The target was a bacterial EndoU nuclease domain-containing protein from Bacilli; the sequence used may cover only one domain of it. EndoU nucleases are RNA-cutting enzymes. The binder was a nanobody of 126 residues. Structures and outcomes alike were computed by a prediction model, not measured, and may not reflect real binding.

Target sequence: MENWGKKASRAKVPKVEIPEQSLKHANVGDFTVNPSTGKVSKMKGGGHGQTNIDFLKENGFEVNIEKTYPNGVRTGNVPHHKTPSKRTGTGQSWFPENWTGKDIETAGQQIASQPNFSSAKNGEVIFGDYNGVRVGVIKTDGKIGTIFPDGTKQP

Starting binder sequence: EVQLVESGGGLVQPGGSLRLSCAASGRTFSRYNFAWFRQAPGQEREFVAGIYRVPDIKLYADSVRGRFTNSRDNSKNTLYLQMNSLRAEDTAVYYCAAWRKGLDSGSVYLDYSLYWGQGTLVTVSS

Modelled complex:
Amino acid sequence: MENWGKKASRAKVPKVEIPEQSLKHANVGDFTVNPSTGKVSKMKGGGHGQTNIDFLKENGFEVNIEKTYPNGVRTGNVPHHKTPSKRTGTGQSWFPENWTGKDIETAGQQIASQPNFSSAKNGEVIFGDYNGVRVGVIKTDGKIGTIFPDGTKQP
Amino acid sequence: EVQLVESGGGLVQPGGSLRLSCAASGRTFSRYNFAWFRQAPGQEREFVAGIYRVPDIKLYADSVRGRFTNSRDNSKNTLYLQMNSLRAEDTAVYYCAAWRKGLDSGSVYLDYSLYWGQGTLVTVSS
């Protein structure tokens, strides 16, 4: 018996590549810039990593953490967000503080390897668990579009 | 204080490429955000691309996204703007600018700390 069968069994869970832009969106977020001054003006979307909070604070934006789940997932708001539902309450969610961009990437890859991701429609959210966190992945143009922690349900 | 010197401007054909450099003096390089701006004749100076220090976050104007790439070399205190697929509307004087990060009190009034280079001319013409 050839070793090909054993290699194939191990390789049947390949890593899904995530577009660099999607990873930056999920971790850091998207922003508008004042074209006359170069200053960051509003948050547009994404931004579920600690890097987002660090960037917002570095640029003088208010960040309100309203709830921290036992697993470290945080929810709250960003008053300078373009999306009204994220300006107050708990409309914004963040991964645990100790999660890096690599942790977010790996979580997204794991959720996207689930059978229901390949059959999902664009815009559909696929949920799964990674390292004790309930993670959502949104499919965009057949690929991972964004990766976020479920702000309404954690273990 | 920081002093900025741009270089690399010149005449280039439409569809061509050009790389601009901005040499920054002093040991304060790590304290500043940096950006490229441009000013065409009769127009106001406009943002092109920025590098924000936490941590090397890059933002671009919509008009250049996908064509221009900014970067920095911390060992040389130098910023670069790689400009590809150049168009006639990219003709302008390009400026490198630096400003301190936002105030520790949460106020973001960066204009009073903004430093400018002298500019380098880029002409895109057939």
């Amino acid at each position: 018996m050839e070793n090909w069968g054993k290699k194939a069994s191990r390789a049947k869970v390949p890593k899904v590549e995530i577009p660099e832009q999607s990873l930056k969106h999920a971790n850091v977020g998207d922003f508008t810039v004042n074209p006359s001054t170069g200053k960051v003006s509003k948050m547009k979307g994404g931004g579920h990593g600690q890097t987002n909070i660090d960037f917002l604070k570095e640029n003088g934006f208010e960040v309100n953490i309203e709830k921290t789940y036992p697993n470290g997932v945080r929810t709250g708001n960003v008053p300078h967000h373009k999306t009204p539902s994220k300006r107050t309450g708990t409309g914004q969610s963040w991964f645990p503080e100790n999660w890096t961009g690599k942790d977010i990437e790996t979580a997204g890859q794991q959720i996207a390897s689930q059978p229901n991701f390949s059959s999902a429609k664009n815009g559909e959210v696929i949920f799964g668990d990674y390292n004790g966190v309930r993670v959502g992945v949104i499919k965009t143009d057949g690929k991972i579009g964004t990766i976020f922690p479920d702000g309404t349900k954690q273990p | 204080e920081v002093q900025l010197v741009e270089s690399g401007g010149g005449l280039v054909q439409p569809g061509g490429s050009l790389r601009l450099s901005c040499a920054a003096s002093g040991r304060t390089f790590s304290r500043y955000n940096f950006a490229w701006f441009r000013q065409a004749p009769g127009q106001e100076r406009e943002f092109v691309a920025g590098i924000y220090r936490v941590p090397d976050i890059k933002l671009y104007a919509d008009s250049v996204r996908g064509r221009f790439t900014n970067s920095r070399d911390n060992s040389k205190n130098t910023l670069y703007l790689q400009m590809n697929s150049l168009r006639a509307e990219d003709t302008a004087v390009y400026y490198c600018a630096a400003w301190r990060k936002g105030l520790d009190s949460g106020s973001v009034y960066l204009d009073y700390s903004l430093y400018w280079g002298q500019g380098t001319l880029v002409t895109v013409s057939s």

Both chains are numbered sequentially from their first residue, not by an antibody scheme. The target site combined a helical face (Lys24, Val28, Thr51, Asp54, Phe55, Lys57, Glu58), two strand residues (Phe31, Val33) and a loop running from Asn34 to Val40. It therefore offered a greasy patch, an acidic spot at Glu58 and a polar loop with exposed backbone. In the starting model, binder framework residues Phe37 and Phe47 lay against the loop. CDR2 covered the greasy patch with Tyr52, Val54, Ile57 and Leu59, while its Arg53 formed a salt bridge with Glu58. CDR3 added Trp99, Lys101 and Val108. In each round, mutations were made to the best design so far, called the parent.

Round 1: V108G

V108G replaced a valine in CDR3 with glycine, and predicted target affinity was far lower than the parent's. Val108 had rested against target Asn59; with Gly108 the model no longer placed the binder reliably. Glycine has no side chain and gives the backbone more freedom, so a looser loop may have contributed. The parent was kept.

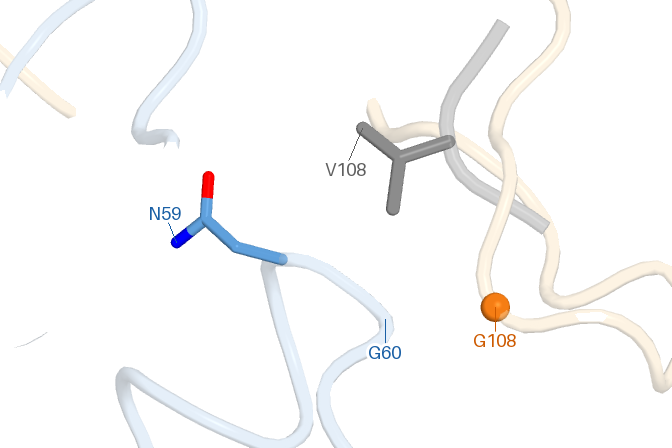
Close-up of V108G laid onto the earlier design's pose, with the old side chain in gray, the new one in orange and target residues Asn59 and Gly60 in blue. Here and below, any dashes link polar atoms that lie close in one sampled model; the text follows the consensus of the predictions, so the two can differ.

Round 2: Y52R

With Y52R made in CDR2, the binder was expected to bind the target far worse. The side chain of Tyr52 had hydrogen-bonded to the backbone of target Gly38, and its ring had covered Val40 and Phe55. No dependable pose was predicted for Arg52. A charged, flexible chain is probably a poor replacement for an aromatic ring over such greasy neighbors. The parent stayed unchanged.

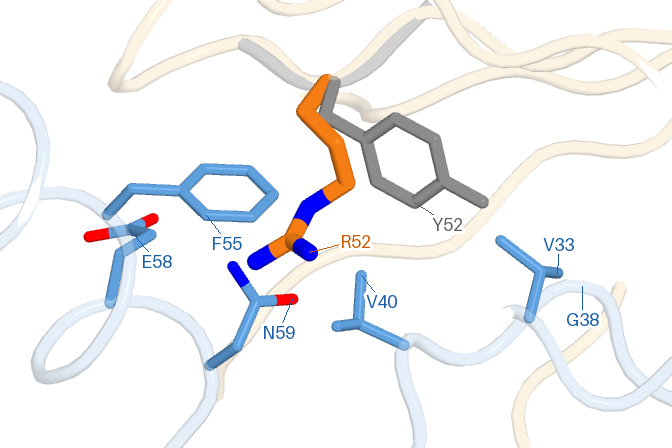
Close-up of Y52R laid onto the earlier design's pose, with target residues including Gly38, Val40 and Phe55.

Round 3: V108A

The best guess from the model was that V108A, at the CDR3 position already tried as glycine, strengthened binding. The valine's contact with target Asn59 disappeared and Ala108 made no lasting one of its own, while binder Leu110 now met Thr37. The small gain at Leu110 does not fully explain the result. Alanine is less flexible than glycine, which may be why trimming was tolerated here. V108A was carried forward in the new parent.

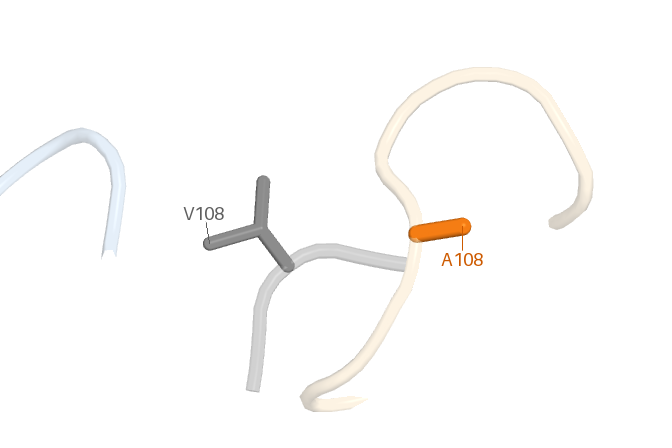
Close-up of V108A with the old binder laid onto the new pose; no target residue is near enough to be drawn.

Round 4: V54I

Predicted binding strength for the V54I variant, in CDR2, seemed lower than for the parent. Val54 had touched target Asp54 and Glu58. Ile54 kept Glu58 and exchanged Asp54 for Phe55, and the contact between binder Leu110 and Thr37 was lost. The extra bulk may have fitted less well, though the contacts alone do not settle it. The mutation was dropped.

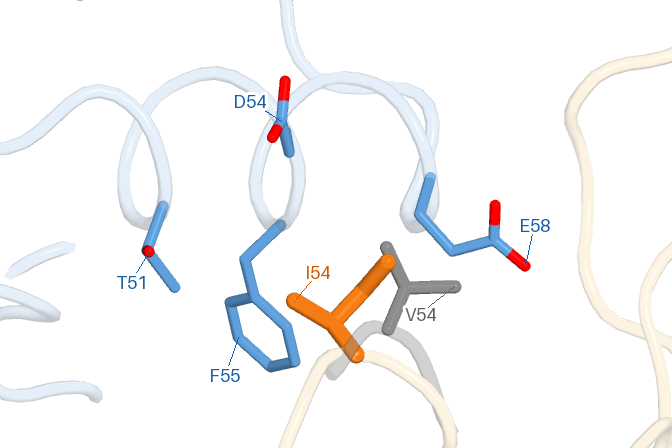
Close-up of V54I, with target residues Thr51, Asp54, Phe55 and Glu58.

Round 5: L114Y

L114Y exchanged a leucine near the end of CDR3 for tyrosine, and predicted target affinity was higher than the parent's. Leu114 had made no steady contact. The side chain of Tyr114 hydrogen-bonded to the backbone of target Thr37 and lay against Thr37 and Lys39. Binder Trp99 also gained contacts with Gly38 and Lys39, while Val54 lost Asp54. Tyrosine pairs a ring with a polar hydroxyl, which leucine lacks, and this probably suited the polar loop. L114Y joined V108A in the new parent.

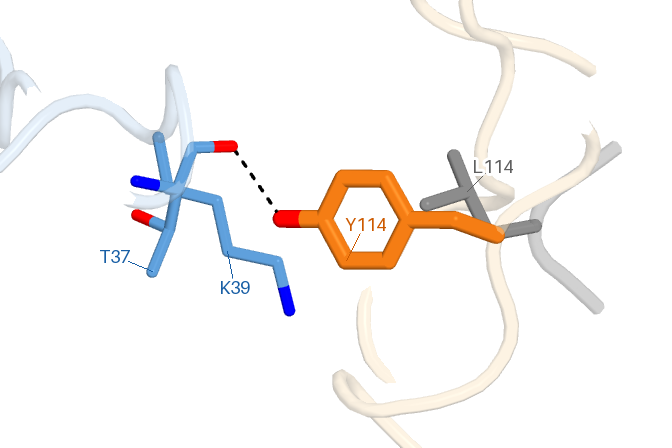
Close-up of L114Y, with target residues Thr37 and Lys39.

Round 6: R53G, I57V and D111V

With R53G and I57V made in CDR2 and D111V in CDR3, the binder was expected to bind far worse. In the parent, Arg53 held its salt bridge with target Glu58, Ile57 covered Val28 and Phe55, and Asp111 made no steady contact. The model gave no trustworthy pose for the triple variant, so its new contacts cannot be read. Nor can the blame be divided among the three. The parent was retained.

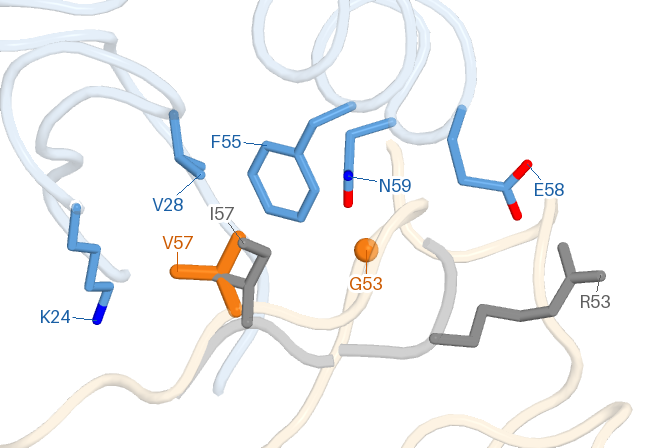
Close-up of I57V and R53G laid onto the earlier design's pose, with target residues including Val28, Phe55 and Glu58.

Round 7: P55A, G106S and Y109R

The best guess was that P55A in CDR2, combined with G106S and Y109R in CDR3, strengthened binding. Pro55 had sat against target Thr51, which Ala55 only grazed. Positions 106 and 109 made no steady contact before or after. Elsewhere, Val54 regained Asp54 and Phe55 and Tyr112 reached Lys39, but Lys101 lost its salt bridge with Glu58. The contacts do not clearly explain the gain, and no single mutation can be credited. All three were carried forward.

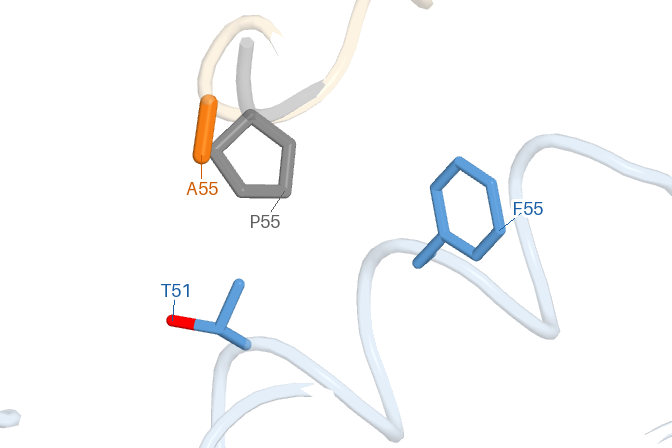
Close-up of P55A, with target residues Thr51 and Phe55.

Round 8: S113I

Predicted binding strength for the S113I variant, in CDR3, seemed level with the parent's. Neither Ser113 nor Ile113 steadily touched the target, which fits a neutral result. Neighboring Tyr114 lost its packing against target Lys39 but kept its hydrogen bond to Thr37. The mutation was not adopted.

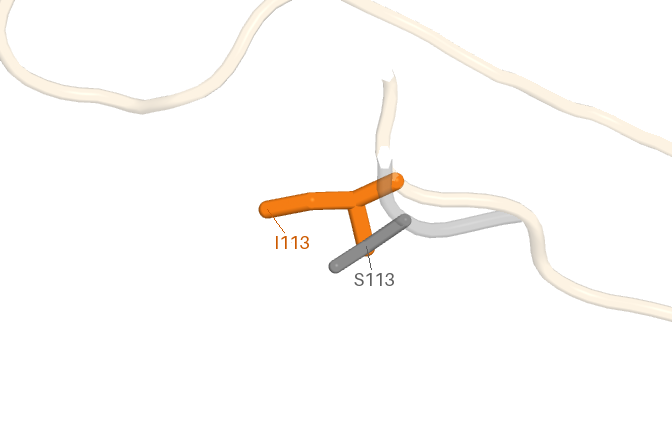
Close-up of S113I; no target residue is near enough to be drawn.

Round 9: A55Q, I57W and Y112K

A55Q and I57W in CDR2 were combined with Y112K in CDR3, and predicted target affinity was far lower than the parent's. Gln55 reached target Val28, and Trp57 left Val28 and Phe55 for Phe31 and Val40. Lys112 lost the tyrosine's contact with Lys39. The whole pose shifted: Lys101 met Glu58 and Leu110 met Thr37, but Phe37 lost Gly38 and Val54 lost Asp54 and Glu58. Tryptophan's bulk may have helped displace the binder, though the three effects cannot be separated. The parent was kept.

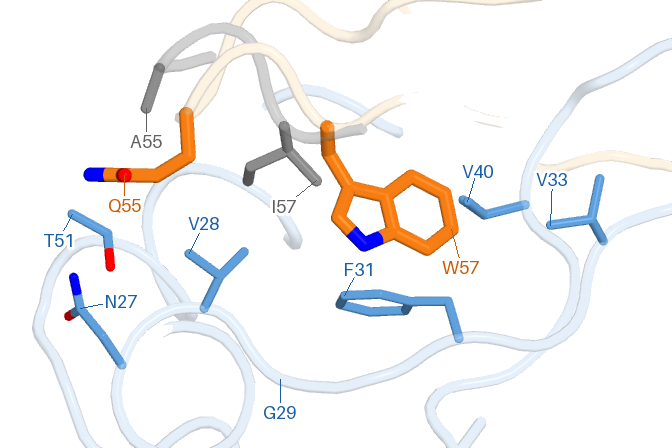
Close-up of I57W and A55Q, with target residues including Val28, Phe31, Val33 and Val40.

Round 10: N33H

With N33H made in CDR1, the binder was expected to bind about equally well. Asn33 had no steady contact, whereas His33 settled against target Glu58. The pose shifted, bringing Tyr52 to Gly38, Lys101 to Glu58 and the backbone of Arg53 into a hydrogen bond with Asn59. In exchange, Val54 lost Phe55 and Tyr112 lost Lys39. Gains and losses may simply have balanced. The parent stayed as it was.

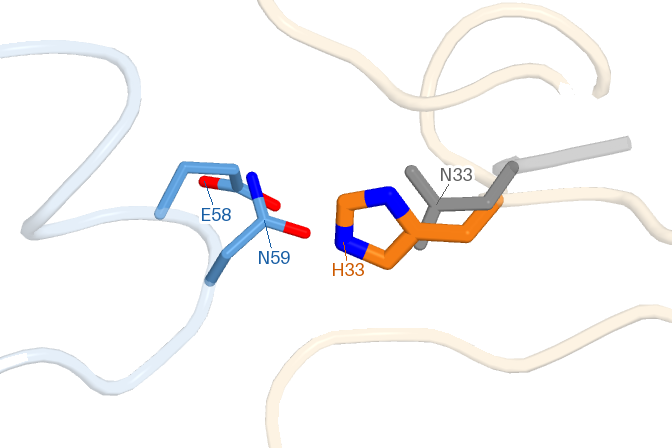
Close-up of N33H, with target residues Glu58 and Asn59.

Round 11: Y114F

The best guess was that Y114F, which removes only a hydroxyl from the CDR3 tyrosine, greatly weakened binding. Tyr114 had hydrogen-bonded to the backbone of target Thr37 and packed against Thr37 and Lys39. Phe114 lost that bond and only skimmed both residues, and Trp99 lost Gly38. The ring alone apparently could not hold this polar loop. Tyr114 was retained.

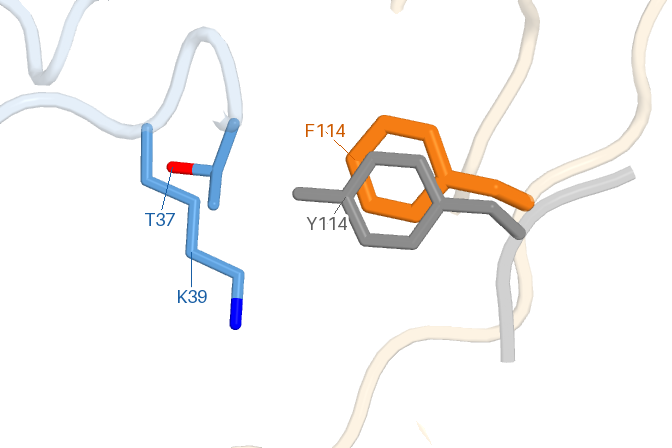
Close-up of Y114F, with target residues Thr37 and Lys39.

Round 12: I57V

Predicted binding strength for the I57V variant, in CDR2, seemed level with the parent's. Ile57 had covered target Val28 and Phe55; the shorter Val57 kept only Phe55. Tyr112 also lost Lys39. Valine is still greasy, which probably preserved enough of the fit. The mutation was not adopted.

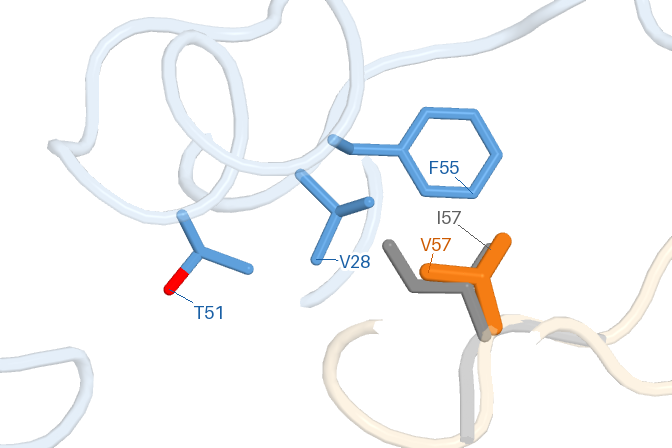
Close-up of I57V, with target residues Val28, Thr51 and Phe55.

Round 13: N33H, R53G and I57V

N33H in CDR1 was combined with R53G and I57V in CDR2, and predicted target affinity was similar to the parent's. Gly53 gave up the salt bridge with target Glu58, and Val57 kept only Phe55. His33, however, packed against Glu58 and hydrogen-bonded to its backbone and to Asn59. In the shifted pose, Lys101 also met Glu58, while Phe47 lost its backbone hydrogen bond with Pro35. The histidine may have compensated for the missing arginine, but R53G was never tested alone. The parent was kept.

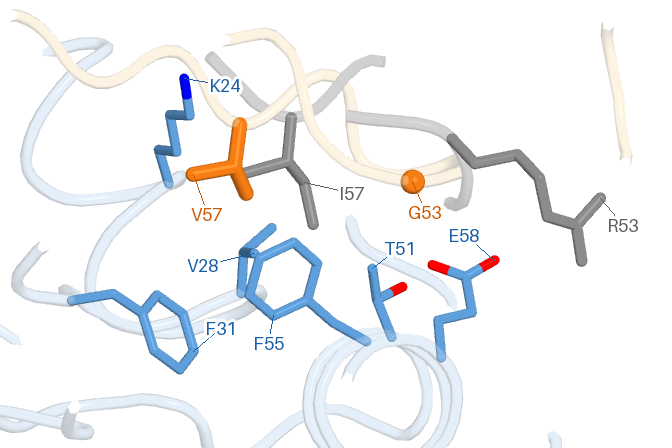
Close-up of I57V and R53G, with target residues including Val28, Phe55 and Glu58.

Round 14: R53Q, L59H and Y112M

With R53Q and L59H made in CDR2 and Y112M in CDR3, the binder was expected to bind far worse. Gln53 lost the salt bridge with target Glu58, His59 kept Val33 but lost Phe31, and Met112 no longer touched Lys39. As the pose shifted, Phe37 lost Gly38 and Phe47 lost its backbone bond with Pro35. New contacts from Asn33, Tyr52 and Ala55 did not make up for this. Losing a charge opposite Glu58 may have mattered, but the mutations cannot be separated. None was kept.

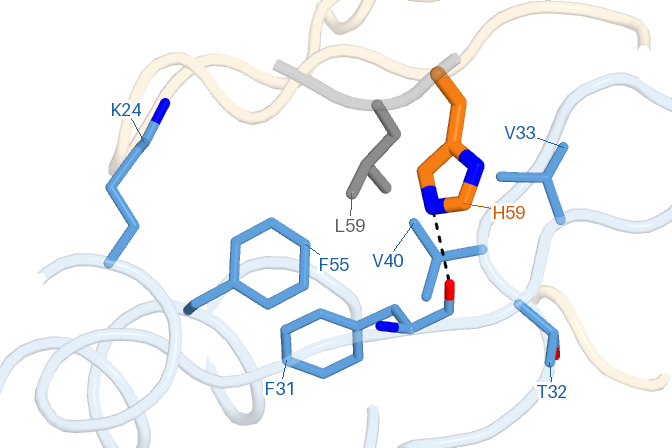
Close-up of L59H, with target residues including Phe31, Val33, Val40 and Phe55.

Round 15: Y112Q

The best guess was that Y112Q, in CDR3, left binding unchanged. Tyr112 had packed against target Lys39, and Gln112 made no steady contact. With the other listed contacts intact, that one seemed dispensable. The parent stayed unchanged.

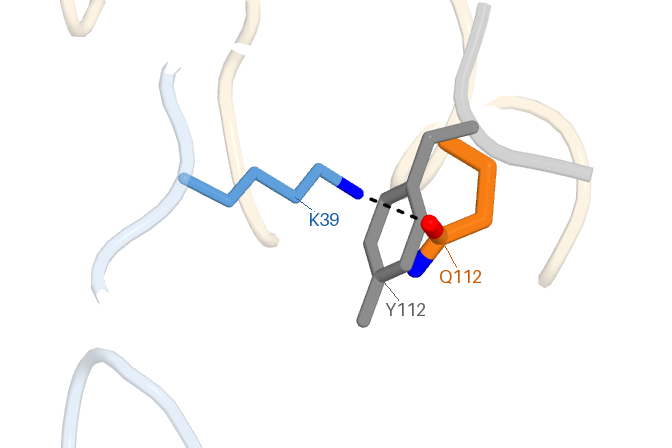
Close-up of Y112Q, with target residue Lys39.

Round 16: L59F

Predicted binding strength for the L59F variant, in CDR2, seemed lower than for the parent. Leu59 had covered target Phe31 and Val33; Phe59 touched both, plus Val40 and Phe55. Yet Phe37 lost Gly38, Phe47 lost its packing and backbone hydrogen bond with Pro35, and Tyr52 bonded to the backbone of Val40 instead of Gly38. The larger ring probably gained local contact at its neighbors' expense. Leu59 was retained.

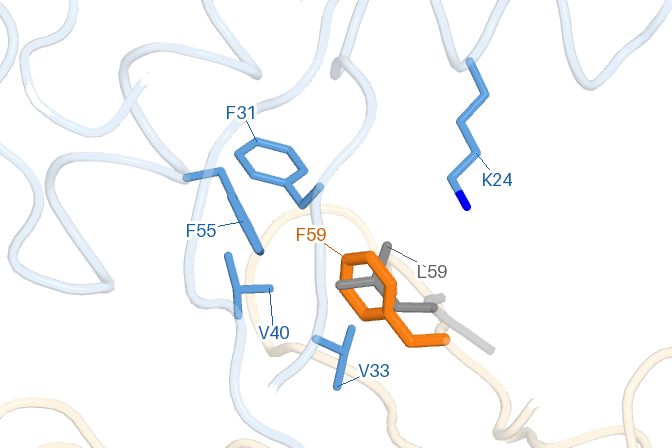
Close-up of L59F, with target residues including Phe31, Val33, Val40 and Phe55.

Round 17: Y52L, K58R and Y112L

Y52L and K58R in CDR2 were combined with Y112L in CDR3, and predicted target affinity was far lower than the parent's. Tyr52 had bonded to the backbone of target Gly38 and covered Val40 and Phe55, Lys58 had only brushed Lys24, and Tyr112 had met Lys39. No reliable pose emerged for the variant. Leucine cannot replace tyrosine's side-chain hydrogen bond, making Y52L a plausible contributor, though not an isolated one. The parent was kept.

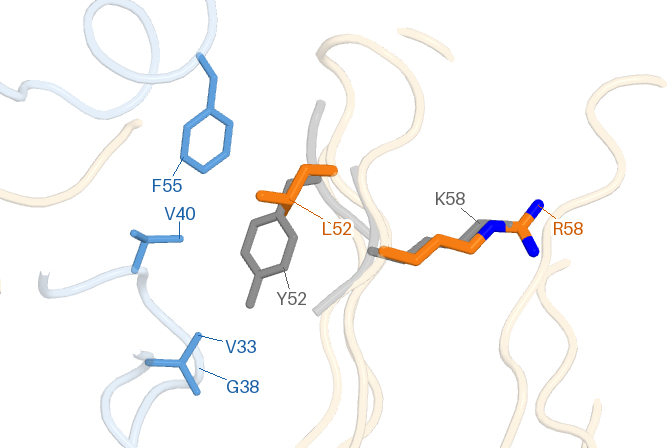
Close-up of Y52L and K58R, with target residues Val33, Gly38, Val40 and Phe55.

The final design

The best design overall was the parent established in round 7, carrying P55A, G106S, V108A, Y109R and L114Y. Its predicted binding was far stronger than the starting design's, and its modelled interface was confident.

Final binder sequence: EVQLVESGGGLVQPGGSLRLSCAASGRTFSRYNFAWFRQAPGQEREFVAGIYRVADIKLYADSVRGRFTNSRDNSKNTLYLQMNSLRAEDTAVYYCAAWRKGLDSSSARLDYSYYWGQGTLVTVSS

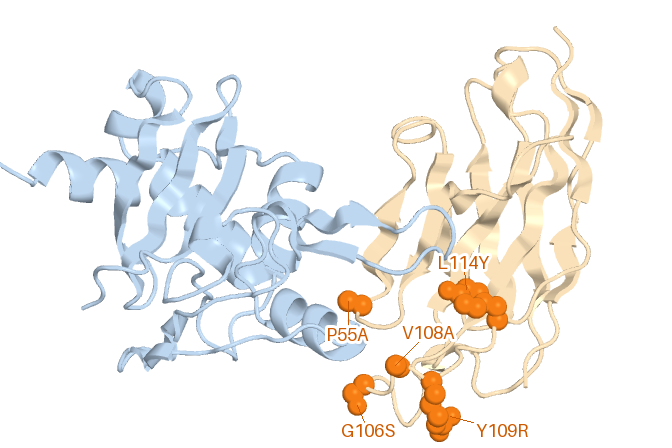
The whole final complex, with the target in pale blue, the binder in pale orange and the side chains that differ from the start as orange spheres.

What this target wants from a binder

The predictions favor a tyrosine at each of two binder positions. Tyr114 should meet the backbone of target Thr37: leucine was worse there, and phenylalanine much worse. Tyr52 should bridge Gly38 and the greasy pair Val40 and Phe55. Arginine failed there alone, and leucine failed in company.

Between these anchors, the greasy patch favored side chains of moderate size. Leu59 was better than phenylalanine, and Val54 better than isoleucine. Position 57 accepted isoleucine or valine, while tryptophan appeared only in a failed combination. More contacts at one residue did not guarantee stronger predicted binding, especially when the framework contacts of Phe37 and Phe47 were disturbed.

Opposite Glu58, a positive charge at position 53 is sensible but not proven essential, since glycine was tolerated alongside His33. At position 108, the predictions favored alanine over valine and warned against glycine. Position 112 tolerated glutamine, and position 113 tolerated isoleucine. The benefit of P55A, G106S and Y109R belongs to the set until each is tested alone.